User: The target is a DUF3558 domain-containing protein from Amycolatopsis. Where does this minibinder sit on it?

Target: MRLSYSHRAILVTVIAAGVLGGCSDTQAGTPRATGISATTPPSSSSSPPDVFNGMNACDVLNQLLASQSFEPGKNISQRNECVASKIRYGSASIALDPAQGLAEFRKTDPNASELTINGRPALEAVESFGGCAIALEVSSTARAVAGIALEDPRNDSCPDSRRLAEKLEPLLPKVQ

Starting binder: MEELVREVEESLREQGVEAETGAEEWEGYVTIYVASDKKGVEFPALHNRYPMTVYHSADFLLYLLRIKV

In silico complex, binder last:
Amino acid sequence: MRLSYSHRAILVTVIAAGVLGGCSDTQAGTPRATGISATTPPSSSSSPPDVFNGMNACDVLNQLLASQSFEPGKNISQRNECVASKIRYGSASIALDPAQGLAEFRKTDPNASELTINGRPALEAVESFGGCAIALEVSSTARAVAGIALEDPRNDSCPDSRRLAEKLEPLLPKVQ
Amino acid sequence: MEELVREVEESLREQGVEAETGAEEWEGYVTIYVASDKKGVEFPALHNRYPMTVYHSADFLLYLLRIKV
Repeated sequence: MRLSYSHRAILVTVIAAGVLGGCSDTQAGTPRATGISATTPPSSSSSPPDVFNGMNACDVLNQLLASQSFEPGKNISQRNECVASKIRYGSASIALDPAQGLAEFRKTDPNASELTINGRPALEAVESFGGCAIALEVSSTARAVAGIALEDPRNDSCPDSRRLAEKLEPLLPKVQ
Repeated sequence: MEELVREVEESLREQGVEAETGAEEWEGYVTIYVASDKKGVEFPALHNRYPMTVYHSADFLLYLLRIKV
């Protein structure tokens, strides 16, 4: 029986400590400095800066939910996103996507409604199993998404999602 | 925890969902992560059998199943 494939993936990561040698990455910089061969990656200029400038979704979410008795936010994916939960209420989440804008959001949810949040262009989408997402424009290729999924499905989560988006919006880069 | 993960993976297979899964145990809960290729993933059989809550990302592709053990 495959007992814990997920745990074996973790173990592989730990054993990959020897991967440091296999990571003959761009450690060598400009050869101007003798004896400092791992200081300058030659291709670093080919990576454009993240529009969020190192903004961390969990730091932001925890700030926005401070004093509201949510559990600490957790990043559960490789994307810059965060989810926090509160017993008897539901979950709140933020996703900061530097590579996909509102056009891509609309493609994945064609029924999304247009609105503005503090004057910023946004889309609102309701998931069929509950929850409401507010996608805020950052650029034509970048977005921030805020969402609430209420524990009680009889309640409309979109008002709470809009309030979260209103608090998030001032922290975002100006629309570009 | 192995039993719960296996059950989640079986449920995903029954729904035709390709997903990556992971799990951890913390303070009396098992938390199972599901990074799905599809929105609208459901876990009704697990929900009926266990005290659990399902949370999801704002993009609805990442699920966090918190199961009281």

Model: It lies across target strands carrying V83, S85, S91 and S93, bordered by loops with E71, K74, R79 and F129. All structures and binding effects here are computed, not measured.

User: The first trial makes binder edits D59E and L64Y. Loop residue D59 pairs with target R143 near D97; strand residue L64 has no steady partner. Do they affect binding?

Model: They seem to: predicted binding weakens. No reliable pose emerges to explain why. The start remains the parent, the best design so far.

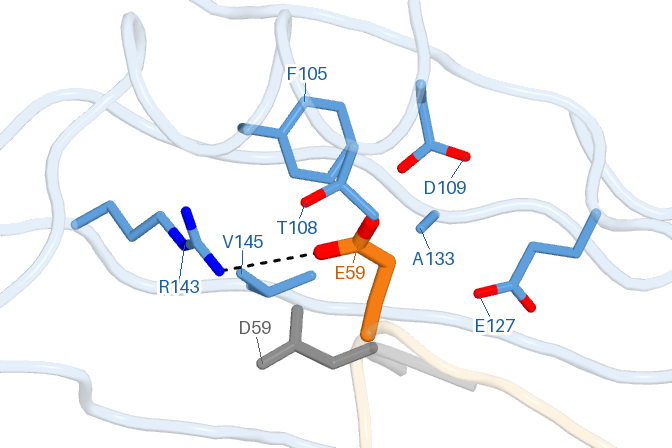
D59E, with the old side chain gray, the new orange, and target residues including R143 and V145 blue. Throughout, dashed lines are the polar contacts of just the one model drawn; the text follows the consensus of the predictions, so the two can differ.

User: Classify S57D with F60M. In the binder's loop, S57 grazes target E81, V83 and S93, and F60 rests against target E127.

Model: Predicted to be affinity-reducing. The pose is uncertain; aspartate might repel target E81, but neither edit is isolated.

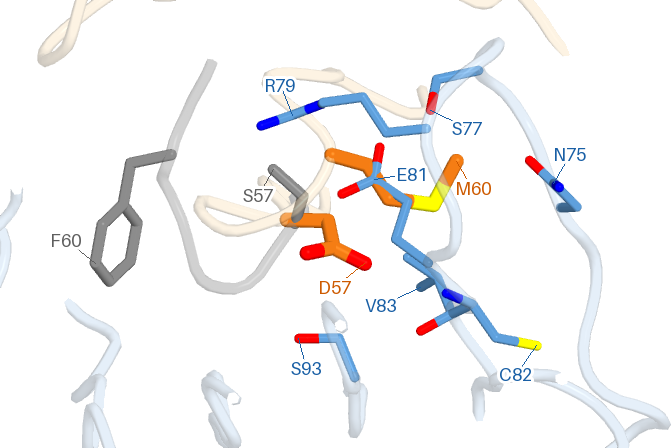
S57D and F60M laid onto the parent's pose, with target E81, V83 and S93.

User: Do E42D and F60Y make the binder stickier? Loop residue E42 brushes target F129, while F60 meets target E127.

Model: Yes, predicted stickier, and both carry forward. D42 has no steady contact. Y60 keeps E127 and hydrogen-bonds to the target's G130 backbone, while binder Y55 gains a hydrogen bond to target E151. Either bond may help.

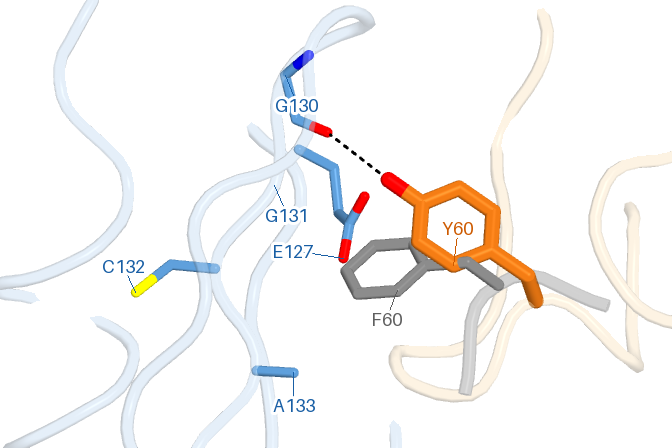
F60Y with target E127 and G130.

User: Are the strand edits G22E and R66K favourable? G22 skims target I76; R66 pairs with target E71, hydrogen-bonds to S85 and touches I87.

Model: Strongly favourable in the prediction, giving a new parent. The pose shifts, and E22 lies against I76, forming a salt bridge with target K74. K66 keeps E71 and I87 but loses S85. The added charge pair plausibly helps, though the edits are not separated.

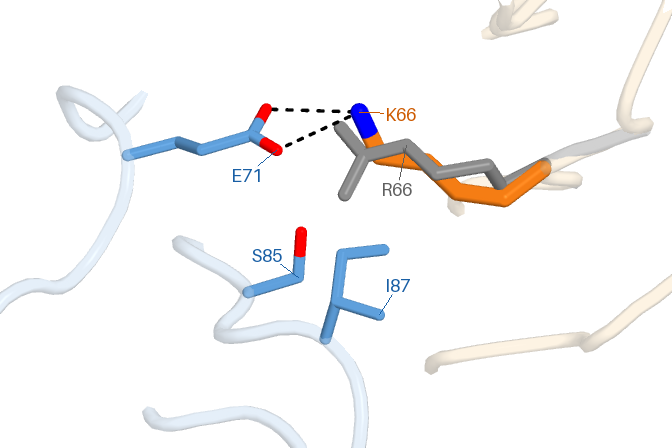
R66K with target E71, S85 and I87, the old binder laid onto the new pose.

User: Evaluate E2L with L62F. Helix residue E2 has no steady contact; strand residue L62 nestles against target E81, C82 and V83.

Model: Predicted equivalent, so the parent stays. In a shifted pose, F62 reaches target K74, N75 and I76, while binder A35 and S57 lose packing. Gains and losses may cancel.

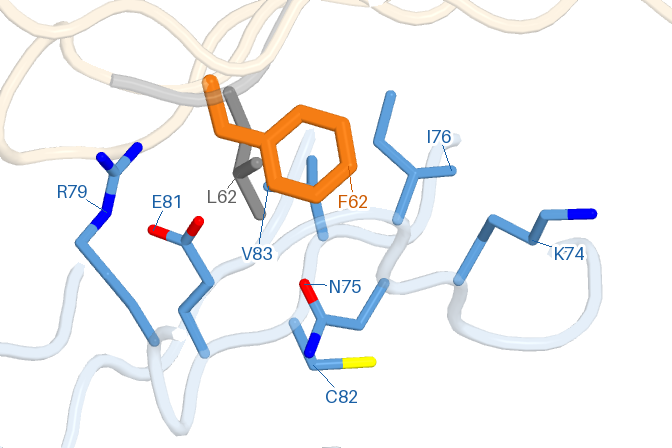
L62F with target K74, I76, E81 and V83.

User: Is E2Q with E24Y an upgrade? Unlike the unengaged E2, strand residue E24 forms a salt bridge with target K74.

Model: No, a predicted downgrade. The pose shifts, Q2 stays unengaged and Y24 only grazes target E71. Losing the charge pair is a likely cost.

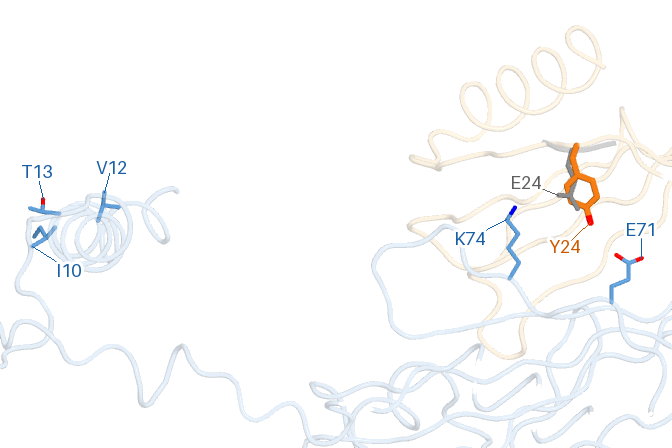
E24Y with target E71 and K74.

User: Tell me whether M1V with Y60G affects binding. M1 has no steady partner; Y60 touches target E127 and F129 and bonds to G130.

Model: It seems to: predicted binding improves, and both are kept. V1 brushes target Y5, and G60 brushes F129. Binder A23 gains backbone bonding with Y5, while binder E24 and W26 engage target R2. These gains may outweigh the lost ring.

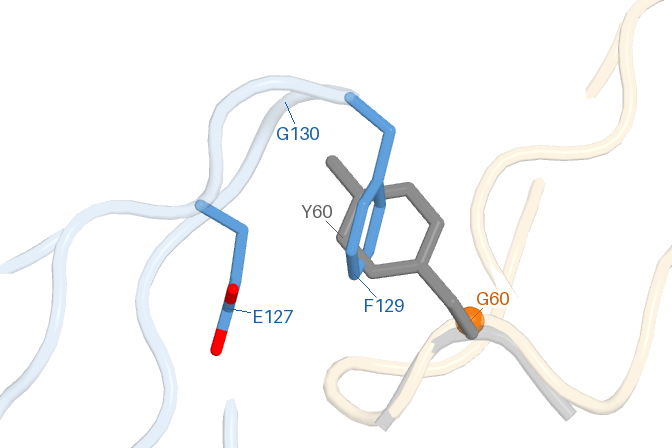
Y60G with target E127, F129 and G130.

User: Classify the strand edits A23V and H56I. A23 bonds to target Y5. H56 hydrogen-bonds to target S91 and F129 and fits against G130 and A149.

Model: Sharply affinity-reducing, as modelled. The binder sits differently, V23 loses Y5, and I56 keeps only packing with F129. Isoleucine's side chain cannot hydrogen-bond as histidine's does, which may contribute.

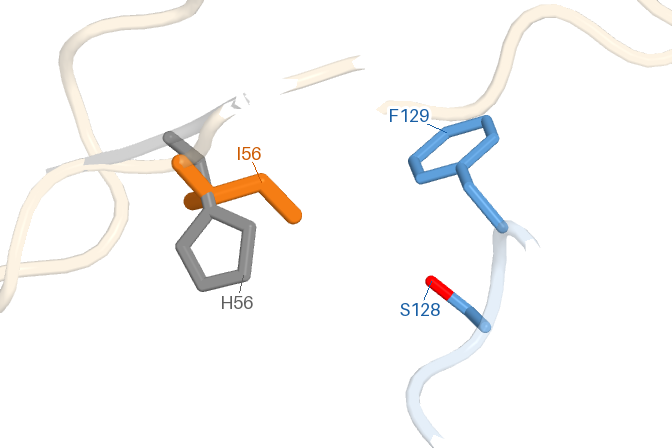
H56I with target S128 and F129, the old binder laid onto the new pose.

User: Do E20Q and L64A make it stickier? Strand residue E20 skims target I76; L64 now covers target V83, A84 and S85.

Model: No, about equally sticky by prediction, so neither is kept. Q20 remains peripheral and A64 loses the packing, suggesting that leucine is dispensable here.

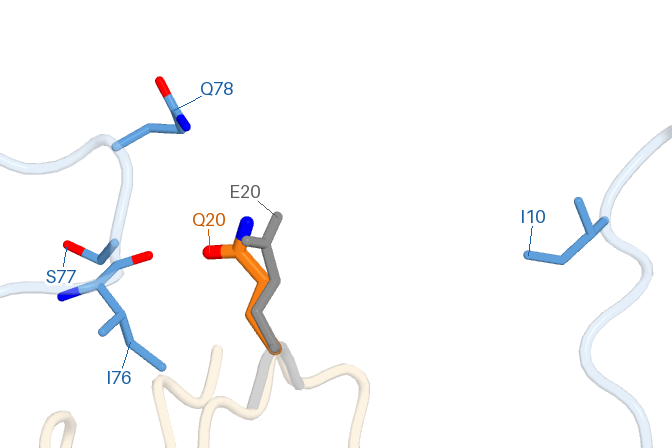
E20Q with target I76, S77 and Q78.

User: State whether W26K with A58N is favourable. Strand residue W26 touches target R2 and E71. Loop residue A58 tucks against target A133 and G147, its backbone bonding to S93.

Model: Strongly unfavourable, as computed. K26 loses its partners and the pose shifts, with N58 meeting target E81, A95 and D97 instead. Asparagine may be too large for alanine's niche, though removing tryptophan could also matter.

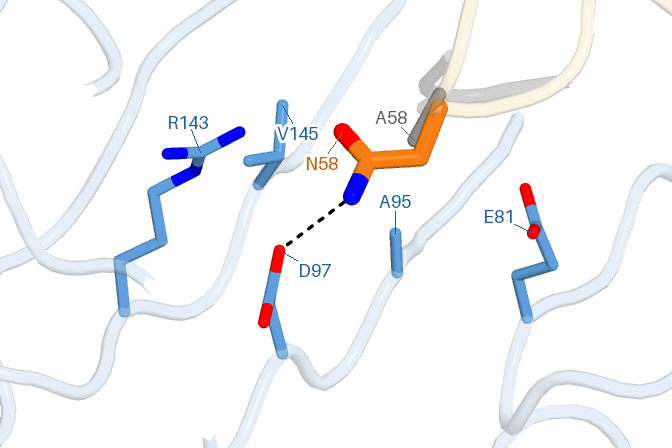
A58N with target E81, A95 and D97, the old binder laid onto the new pose.

User: Evaluate H56F with L61A. H56 bonds to target S91 and F129; loop residue L61 leans on target R79 and bonds to it through the backbone.

Model: A far worse predicted binder. F56 touches F129 without histidine's hydrogen bonds, and A61 scarcely reaches R79. A ring alone may not suffice at 56, but either edit could be responsible.

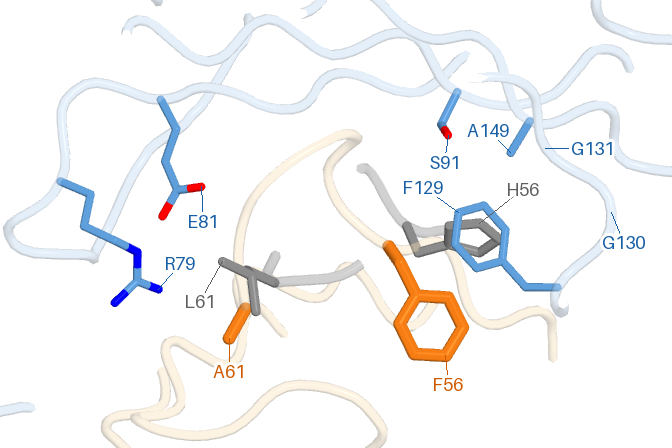
H56F and L61A with target R79, S91 and F129.

User: Is L62K with K66R an upgrade? L62 covers target E81, C82 and V83; K66 pairs with target E71 and touches I87.

Model: No, a large predicted downgrade, with no dependable pose. Earlier parents accommodate arginine at 66, so suspicion falls more on putting a charge in leucine's packed position.

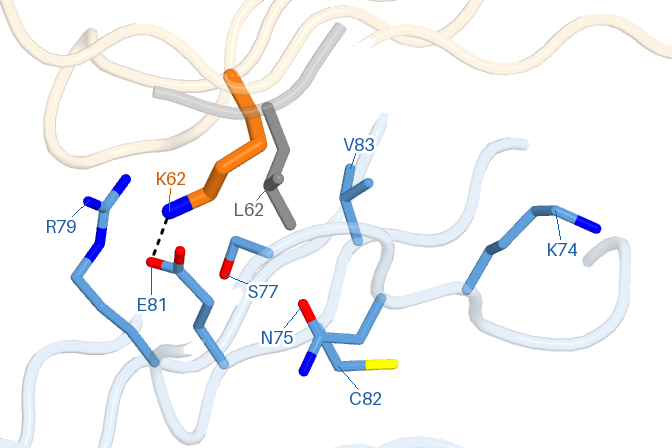
L62K with target E81, C82 and V83.

User: Do A23V and S36P affect binding? Both strand residues make backbone hydrogen bonds, A23 to target Y5 and S36 to target R79.

Model: They seem to: predicted binding weakens greatly. V23 loses Y5, and P36 merely grazes R79. Proline lacks a backbone NH and may distort the strand, although A23V also appears in another poor variant.

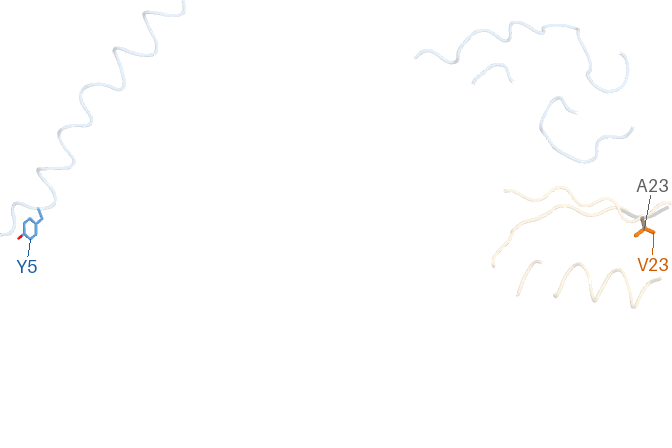
A23V with target Y5.

User: Classify S57N with L62K. Both old residues rest against target V83, and L62 also meets E81 and C82.

Model: Strongly affinity-reducing in the model. The binder adopts another pose, with both new residues against target F129 and N57 bonding to target S91. Again, lysine seems ill-suited to the patch around V83.

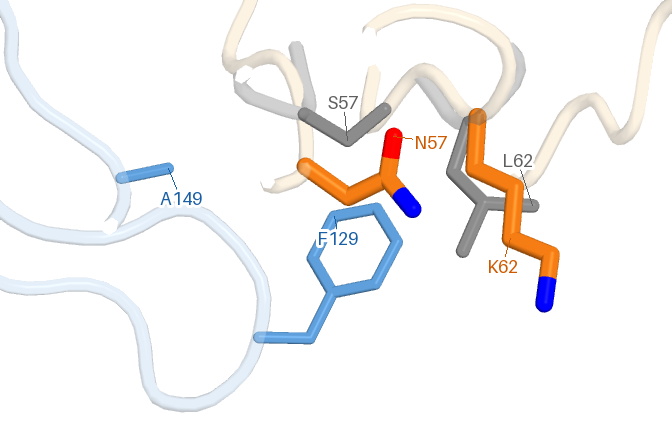
S57N and L62K with target F129 and A149, the old binder laid onto the new pose.

User: Do K39E and L64V make it stickier? Loop residue K39 pairs with target D109 and touches F129; L64 covers target V83 through S85.

Model: Yes, predicted stickier, and both carry forward. E39 keeps F129 but approaches the like-charged target E127, and V64 makes only light contact. Binder A23 loses its bond to target Y5, and binder E24 its salt bridges. The contacts do not explain this gain.

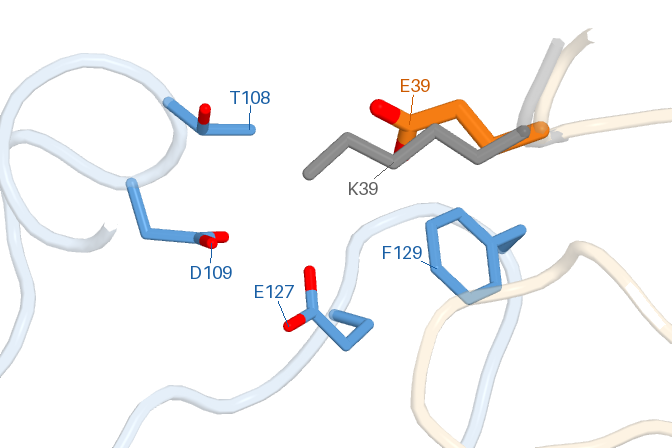
K39E with target D109, E127 and F129.

User: Is S36Y with D59P favourable? S36 bonds to target R79, and D59 now sits near the like-charged target E81.

Model: Predicted to be very unfavourable. No trustworthy pose shows why; bulk at 36 or a constrained loop at 59 could each disturb the fit.

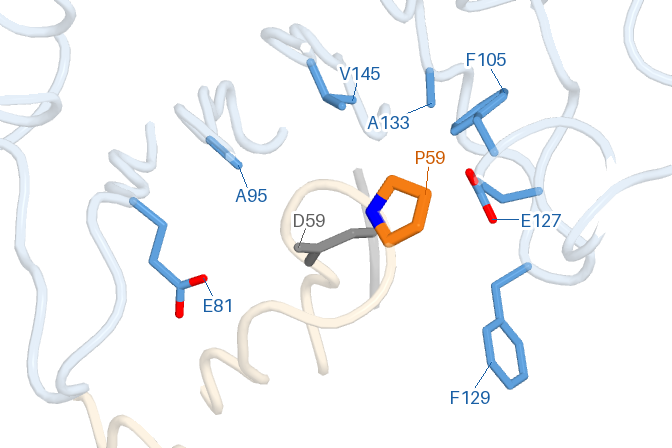
D59P with target E81, A95 and F129.

User: Which design ranks best, and what does this target want?

Model: The last parent, predicted to bind far better than the start, carries M1V, G22E, K39E, E42D, F60G, L64V and R66K.

Final binder: VEELVREVEESLREQGVEAETEAEEWEGYVTIYVASDKEGVDFPALHNRYPMTVYHSADGLLYVLKIKV

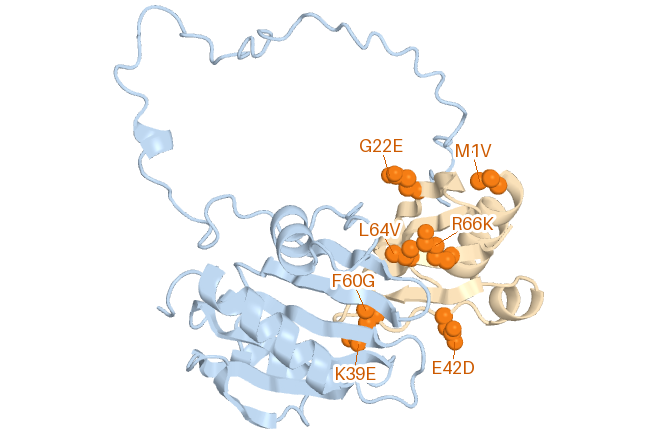
The final complex, with the target pale blue, the binder pale orange and side chains that differ from the start as orange spheres.

The predictions favour a binder centred on Y55 against target S85, S91 and E151, a hydrogen-bonding H56 beside target F129, a small A58 against target A133 and G147, and leucine or phenylalanine at 62 over target V83. Around these, acidic E22 meets target K74, basic K66 meets target E71, and the S36 backbone holds target R79. Binder positions 60 and 64 need little bulk.

Because the edits come in pairs, individual blame is tentative. Still, the predictions favour avoiding lysine at 62, purely hydrophobic replacements at 56, enlargement at 57 or 58, valine at 23, and proline at 36 or 59.